Engineer: What surface does this nanobody cover?

Analyst: A largely helical, leucine-rich face of an ArsR-family DNA-binding transcriptional regulator from Actinomadura, along with neighboring loops. All structures and binding changes described here are computational predictions, not observations.

Engineer: The target sequence is MPDQATSSSLPEPELRCGAVVEPPSEKLREFLRGLASEQRQQMLELFAGGVELTVGTVAERLGVGQSNASQQLAVLRRGGLLTSRKDGKQVRYRVDTRSVERSLTELQAYLRTCCPPQDDNAADA

The starting binder is QVQLQESGGGLVQAGGSLRLSCAASGTISSFLMAGWYRQAPGKERELVAGIFFLGITTYADSVKSRFTISRDNAKNTVYLQMNSLKPEDTAVYYCAALTLSGGLSLYWGQGTQVTVSS

A model of the two together, with the target as the first chain:
């Protein structure tokens, strides 16, 4: 059985694709980077339903400092998960639905060509 | 660490329905993405349906309006309701999940056979 070991130390599958798969775009990498934090995932959940939130509201709901919330929101914006606009002296964030949809489409195309974790792709045949 | 177990496959007549389940076990912090892929004999594996954080869903054009993906976060289970099944839906269906577990990790189930007879 490919990649399987006996015991609790079984190798964990990684996001790996065979030799014929193009690498993810920088945009897709930034999207995945934005998601690679439990704090940022919890932060994203606050935006469910398409709401628009200020940095202060996000900080308050997560129980974190405003500087930390601002930095994490910027990472999510860079990753295309959120977009922002100025509203007077405040910055308001919302889900960037179009950017998220584009990144998900690219991710799905990337994963369509990925095989389950295994040592040999059919391309060598 | 994370294991995915598919269930609900089988043989069904065209026009029928099946509901696939994909249950995750082990230590898992969250699903970033989960989905169903399928591979028919002689064909490449293709995405059928995906569900992401925030409830965003996506479907292959060939299954839109007939299939519905959903999840139960309390049970760490993803479902695929397949209605109006056609012989061309015959395939092995695989569950896949992208999780955050010390980094980004992709897990695959073993697959469940769906056969739609004409």
């Amino acid at each position: 059985m490919p990649d399987q070991a006996t015991s609790s130390s079984l190798p964990e599958p990684e996001l790996r694709c065979g030799a014929v798969v193009e690498p993810p775009s920088e945009k897709l990498r930034e999207f995945l980077r934005g998601l690679a934090s439990e704090q940022r995932q919890q932060m994203l959940e606050l935006f469910a339903g398409g709401v628009e939130l200020t940095v202060g509201t996000v900080a308050e709901r997560l129980g974190v400092g405003q500087s930390n919330a601002s930095q994490q929101l910027a990472v999510l914006r860079r990753g295309g998960l959120l977009t922002s606009r100025k509203d007077g002296k405040q910055v308001r964030y919302r889900v960037d639905t179009r950017s998220v949809e584009r990144s998900l489409t690219e991710l799905q195309a990337y994963l369509r060509t990925c095989c389950p974790p295994q040592d040999d792709n059919a391309a060598d045949a | 660490q994370v294991q995915l177990q598919e269930s609900g496959g089988g043989l069904v007549q065209a026009g029928g329905s099946l509901r696939l389940s994909c249950a995750a076990s082990g230590t898992i912090s969250s699903f970033l993405m989960a989905g169903w892929y399928r591979q028919a004999p002689g064909k490449e594996r293709e995405l059928v349906a995906g569900i992401f954080f925030l409830g965003i869903t996506t479907y292959a054009d060939s299954v839109k309006s007939r299939f519905t993906i959903s999840r139960d976060n309390a049970k760490n289970t993803v479902y695929l309701q397949m209605n109006s099944l056609k012989p061309e839906d015959t395939a092995v269906y695989y569950c896949a999940a992208l999780t955050l577990s010390g980094g980004l990790s992709l897990y695959w189930g073993q697959g469940t056979q769906v056969t739609v007879s004409s």

What does p.Thr58Asp/p.Thr99Asn do to the binder?

Analyst: Thr58 in CDR2 grazes target Gln108, while Thr99 in CDR3 has no steady contact. Computed binding goes down, so the starting design remains the incumbent. No reliable pose emerges, and neither mutation can be singled out.

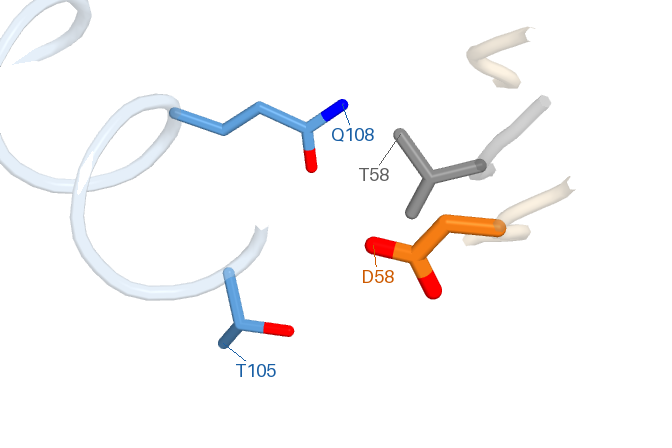
The p.Thr58Asp site near target Thr105 and Gln108, with the old side chain gray, the new one orange and target residues blue. The close-ups each come from a single predicted structure, whose polar contacts are dashed; the text follows the consensus of the predictions, so the two can differ.

Engineer: What about p.Leu106Ile?

Analyst: This CDR3 leucine rests against target Leu15 and Leu111. The variant is predicted to bind more tightly and becomes the incumbent. Isoleucine keeps both partners, and binder Trp108 gains contact with Leu111, so the different branching may help neighboring side chains settle.

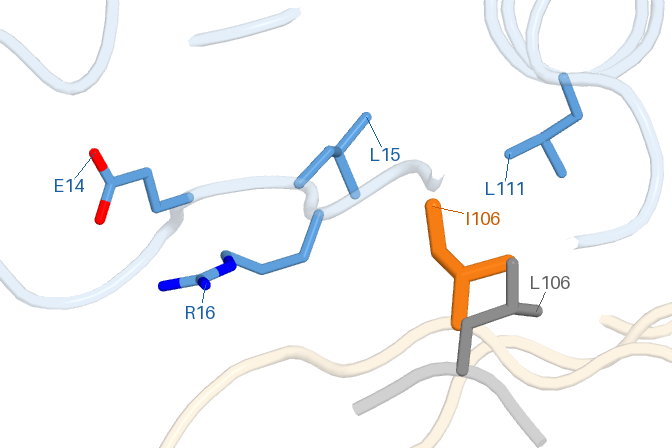
The p.Leu106Ile site with target Glu14, Leu15, Arg16 and Leu111.

Engineer: And p.Ala34Arg?

Analyst: Ala34 in CDR1 only brushes target Gln108. The modelled interaction gets weaker, and alanine stays. Arginine may be too bulky here, but there is no dependable pose to confirm that.

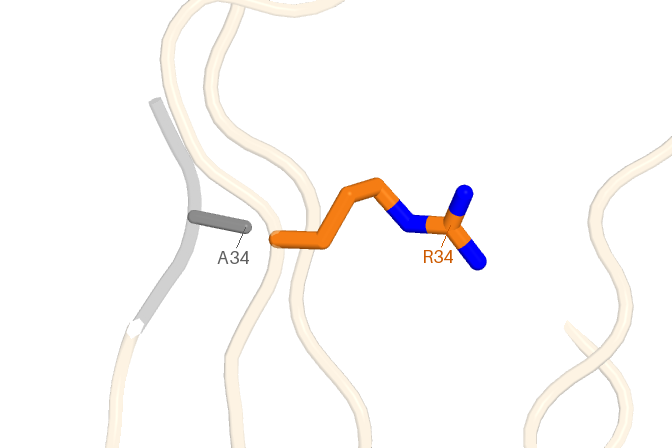
The binder's p.Ala34Arg site, with no target residue close enough to draw.

Engineer: How does p.Phe53Gly fare?

Analyst: Phe53 in CDR2 lies against target Leu44 and Glu45. Glycine comes out far behind in the prediction and is dropped. The binder cannot be placed with confidence; one possibility is that glycine makes the loop too flexible.

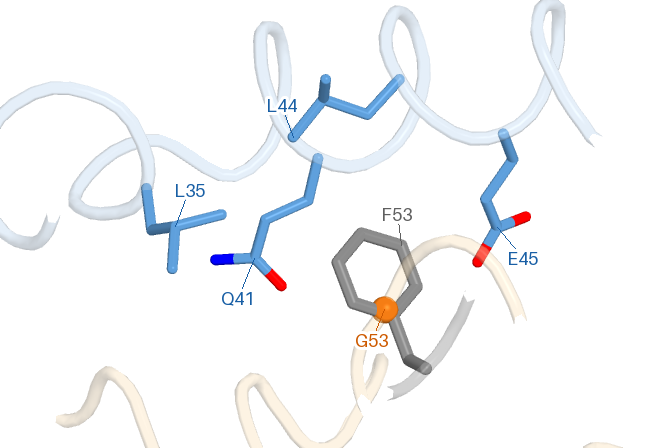
The p.Phe53Gly site with target Leu35, Gln41, Leu44 and Glu45.

Engineer: What happens with p.Met33Asn/p.Phe53Ile?

Analyst: Met33 in CDR1 touches target Leu104, Leu107 and Gln108, while Phe53 meets target Leu44 and Glu45. The pair is strongly disfavored by the calculation and is not kept. Without a trustworthy pose, contacts cannot explain the loss or assign it to either mutation.

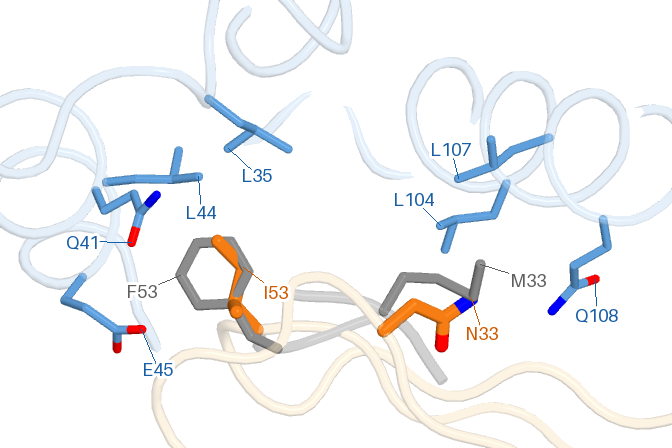
The p.Met33Asn/p.Phe53Ile sites with target residues including Leu44, Glu45, Leu104 and Leu107.

Engineer: And p.Leu54Pro/p.Ile56Phe?

Analyst: In CDR2, Leu54 contacts target Leu44, and Ile56 contacts target Val100 and Glu101. Computed binding goes down, so the incumbent holds. Proline skims target Ala48, and phenylalanine meets target Val95 and Val100. The binder shifts, and its Tyr37 and Thr58 lose hydrogen bonds to target Gln108, which may account for the cost.

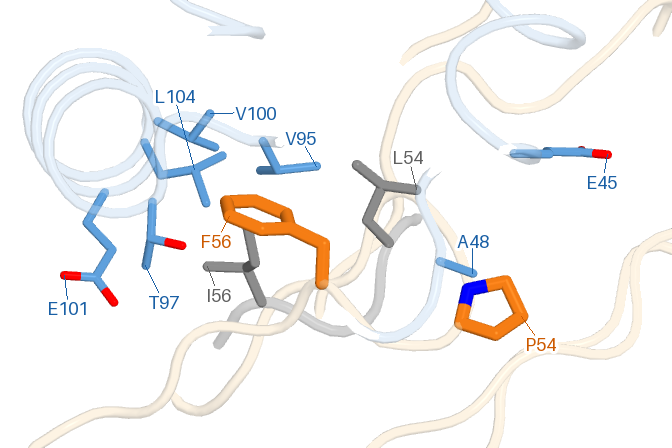
The p.Leu54Pro/p.Ile56Phe sites with target residues including Ala48, Val95, Val100 and Glu101.

Engineer: What does p.Phe53Ser do?

Analyst: It removes the ring lying on target Leu44 and Glu45. Predicted binding is about unchanged, and the incumbent keeps Phe53. Serine makes no steady contact, but binder Leu54 picks up target Val95, perhaps compensating. The ring thus seems dispensable, and its loss alone cannot explain the glycine result.

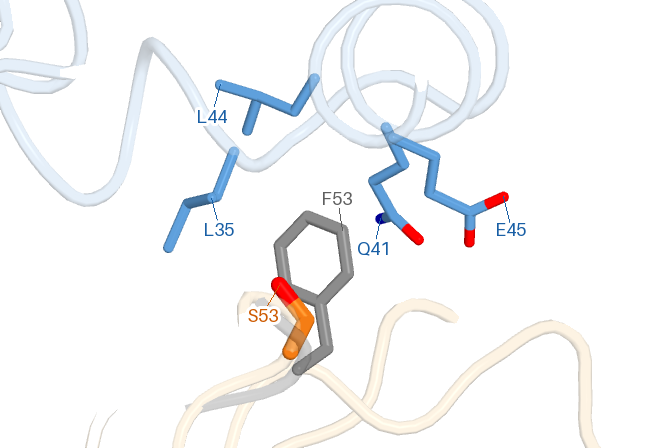
The p.Phe53Ser site with target Leu35, Gln41, Leu44 and Glu45.

Engineer: How about p.Leu100Tyr?

Analyst: Leu100 in CDR3 sits against target Ala36, Ser37 and Glu38. The modelled interaction gets much stronger, making this the incumbent. Tyrosine retains those partners and reaches target Gln41. Its broad ring and hydroxyl probably suit this fairly polar patch better than leucine does.

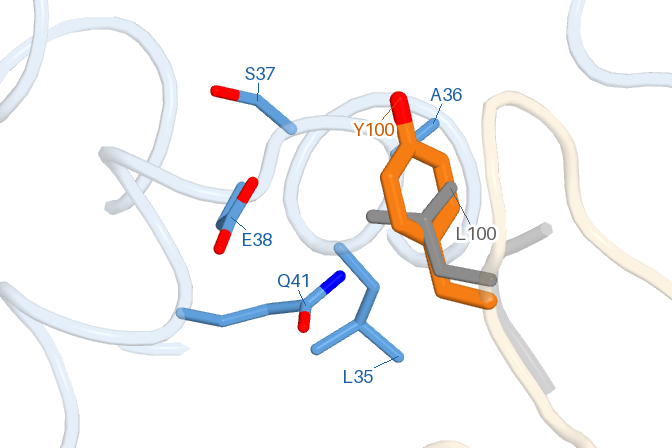
The p.Leu100Tyr site with target Leu35, Ala36, Ser37, Glu38 and Gln41.

Engineer: What comes of p.Met33Thr/p.Leu104Asp?

Analyst: Met33 touches target Leu104 and Leu107, while the binder's own Leu104, in CDR3, touches target Leu32 and Ala36. The variant is predicted to bind far more weakly and is discarded. Threonine keeps only target Leu104, aspartate finds no stable partner, and binder Tyr100 loses target Ala36 and Ser37. A charge facing a nonpolar patch is a plausible cause, though it is not isolated.

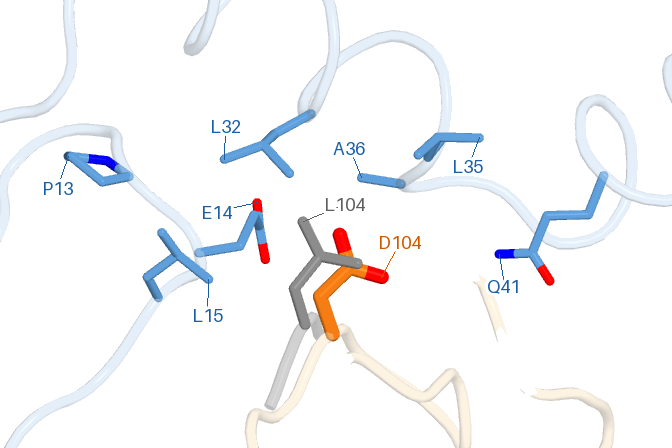
The p.Leu104Asp site with target residues including Leu15, Leu32, Leu35 and Ala36.

Engineer: And p.Phe52Leu/p.Leu104Pro?

Analyst: Phe52 in CDR2 nestles among target Phe31, Leu35, Leu81, Val100 and Leu104; binder Leu104 meets target Leu32 and Ala36. Computed binding goes down sharply, and neither mutation is kept. Leucine at 52 reaches only Phe31, and proline has no lasting contact. Binder Thr58 also moves its hydrogen bond from target Gln108 to Thr105. Lost hydrophobic packing at either site could be responsible.

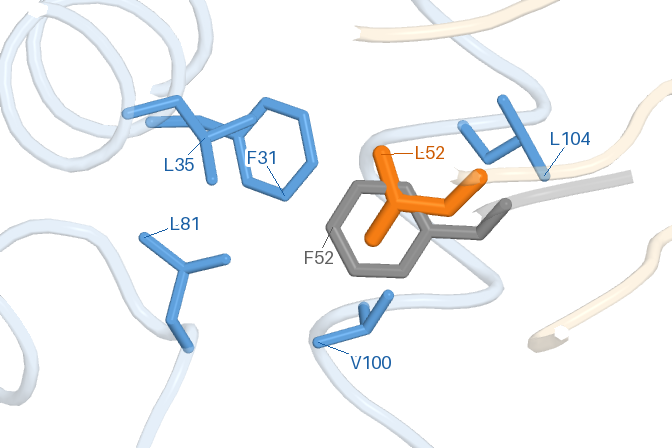
The p.Phe52Leu site with target Phe31, Leu35, Leu81, Val100 and Leu104.

Engineer: What about p.Ala34Val/p.Ile106Leu?

Analyst: Ala34 has no steady contact in the incumbent, and Ile106 leans on target Leu15 and Leu111. This pair comes out far behind in the prediction and is set aside. Valine gains no partner, and leucine merely grazes target Pro13, Glu14 and Leu111. The pose shifts, and binder Tyr37 loses its hydrogen bond to the backbone of target Gln108. Extra bulk at 34 might disturb the binder's own packing, but the two effects are not separated.

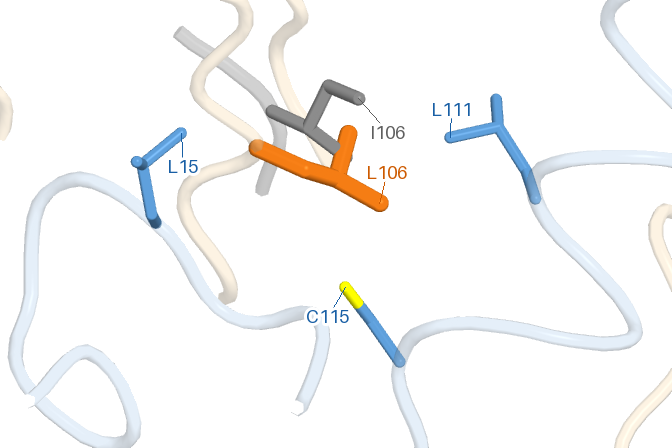
The p.Ile106Leu site with target Leu15, Leu111 and Cys115.

Engineer: How does p.Phe53Val do?

Analyst: The original ring contacts target Leu44 and Glu45. Valine is disfavored by the calculation, so Phe53 stays. The new side chain only brushes Leu44. Since serine is tolerated without steady contacts, the trouble may lie in how a beta-branched residue shapes the loop.

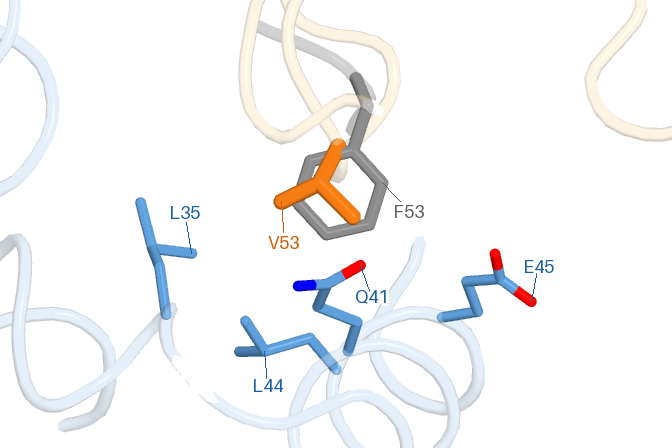
The p.Phe53Val site with target Leu35, Gln41, Leu44 and Glu45.

Engineer: And p.Tyr100Lys?

Analyst: Tyr100 covers target Ala36, Ser37, Glu38 and Gln41. The modelled interaction gets much weaker, and tyrosine is retained. Lysine scarcely reaches Glu38 and Gln41, while binder Arg45, Leu104 and Trp108 also lose contacts. A positive charge near the glutamate apparently cannot replace the ring's packing.

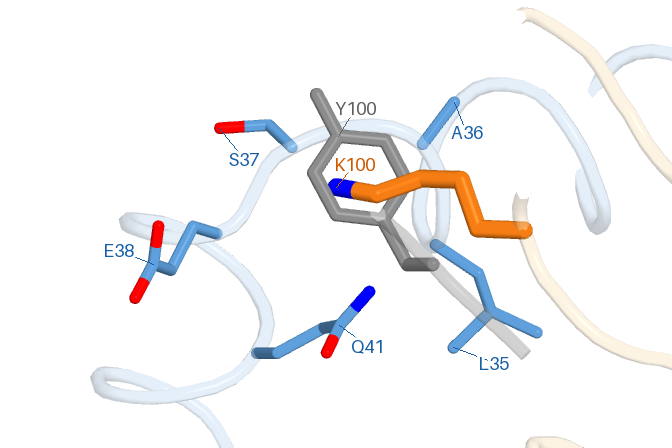
The p.Tyr100Lys site with target Leu35, Ala36, Ser37, Glu38 and Gln41.

Engineer: What happens with p.Leu104Phe/p.Ile106Leu?

Analyst: Binder Leu104 touches target Leu32 and Ala36, and Ile106 touches target Leu15 and Leu111. Computed binding goes up, giving a new incumbent. Phenylalanine keeps the old partners and adds target Pro13, Leu15 and Leu35, while Leu106 holds only Leu111. Binder Tyr100 gains a hydrogen bond to the Ala36 backbone but leaves target Glu38 and Gln41. The ring at 104 plausibly fills the hydrophobic patch better, although the gain belongs to the pair.

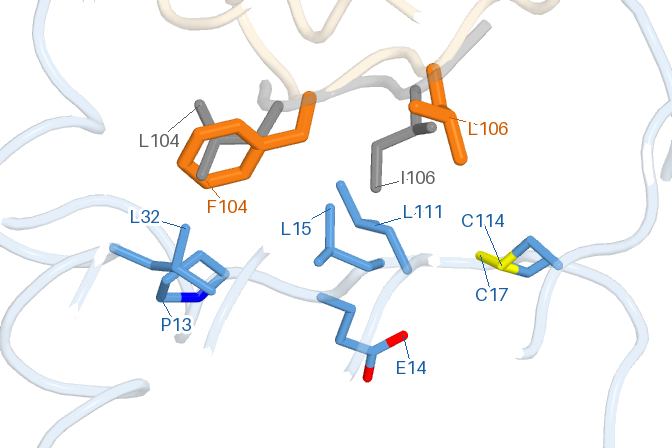
The p.Leu104Phe/p.Ile106Leu sites with target residues including Pro13, Leu15, Leu32 and Leu111.

Engineer: What does p.Met33Gly do?

Analyst: Met33 lies against target Leu104, Leu107 and Gln108. The variant comes out roughly level in the prediction, and methionine stays. Glycine has no steady contact, and the pose shifts, with binder Phe53 taking over target Phe31 and Leu35 from Phe52. That rearrangement may offset the missing side chain.

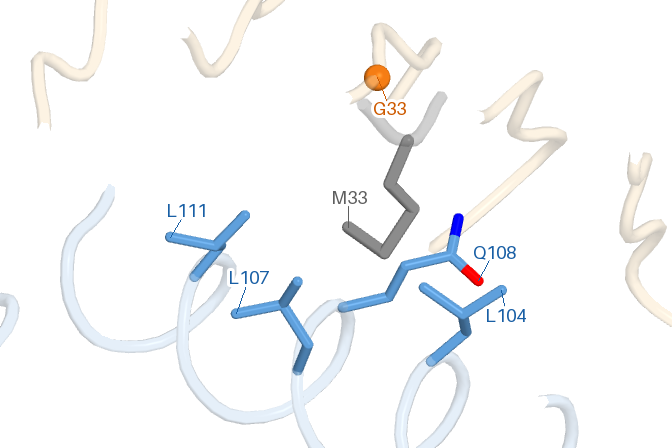
The p.Met33Gly site with target Leu104, Leu107, Gln108 and Leu111.

Engineer: And p.Gly35Ala?

Analyst: Gly35 in CDR1 lightly touches target Gln108. Computed binding hardly moves, so the incumbent stands. Alanine likewise just grazes Gln108. Binder Ile56 and Trp108 gain packing while Ala49 loses a backbone hydrogen bond to that glutamine, changes that may cancel.

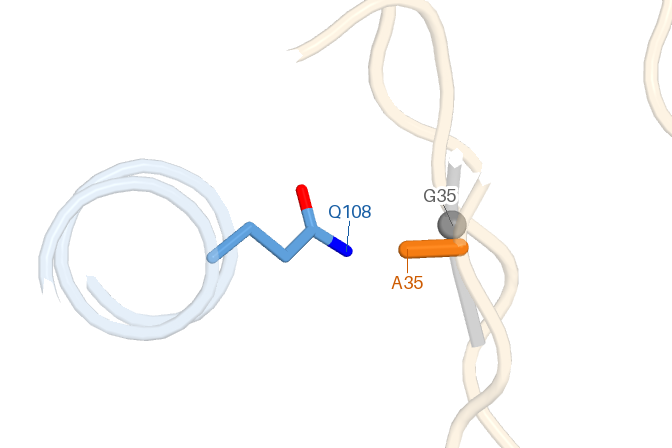
The p.Gly35Ala site with target Gln108.

Engineer: Which design is best overall?

Analyst: The one carrying p.Leu100Tyr/p.Leu104Phe, with position 106 back at its original leucine. It is predicted to bind far more tightly than the start, with a confidently modelled interface.

Its sequence is QVQLQESGGGLVQAGGSLRLSCAASGTISSFLMAGWYRQAPGKERELVAGIFFLGITTYADSVKSRFTISRDNAKNTVYLQMNSLKPEDTAVYYCAALTYSGGFSLYWGQGTQVTVSS

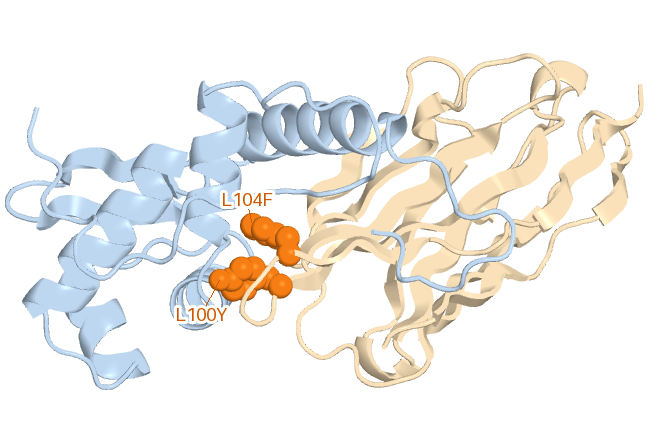
The whole final complex, with the target pale blue, the binder pale orange and side chains that differ from the start as orange spheres.

Engineer: So what does this target want from a binder?

Analyst: The predictions favor aromatic side chains in CDR3: tyrosine at 100 against target Ala36 and Ser37, and phenylalanine at 104 among target Pro13, Leu15, Leu32 and Leu35. Beside them, an aliphatic residue at 106 covers target Leu111, with the choice of leucine or isoleucine apparently depending on its neighbors.

The favored design also keeps Phe52 in the hydrophobic cluster around target Phe31, and hydrogen bonds from binder Tyr37, Ala49 and Thr58 to target Gln108, though their individual contributions are not isolated. Binder positions 33 and 53 make contacts yet tolerate glycine and serine, respectively.

The calculation disfavors lysine at binder position 100, arginine at 34, and glycine or valine at 53. Aspartate or proline at 104, leucine at 52 and valine at 34 also look risky, but that evidence comes only from paired mutations.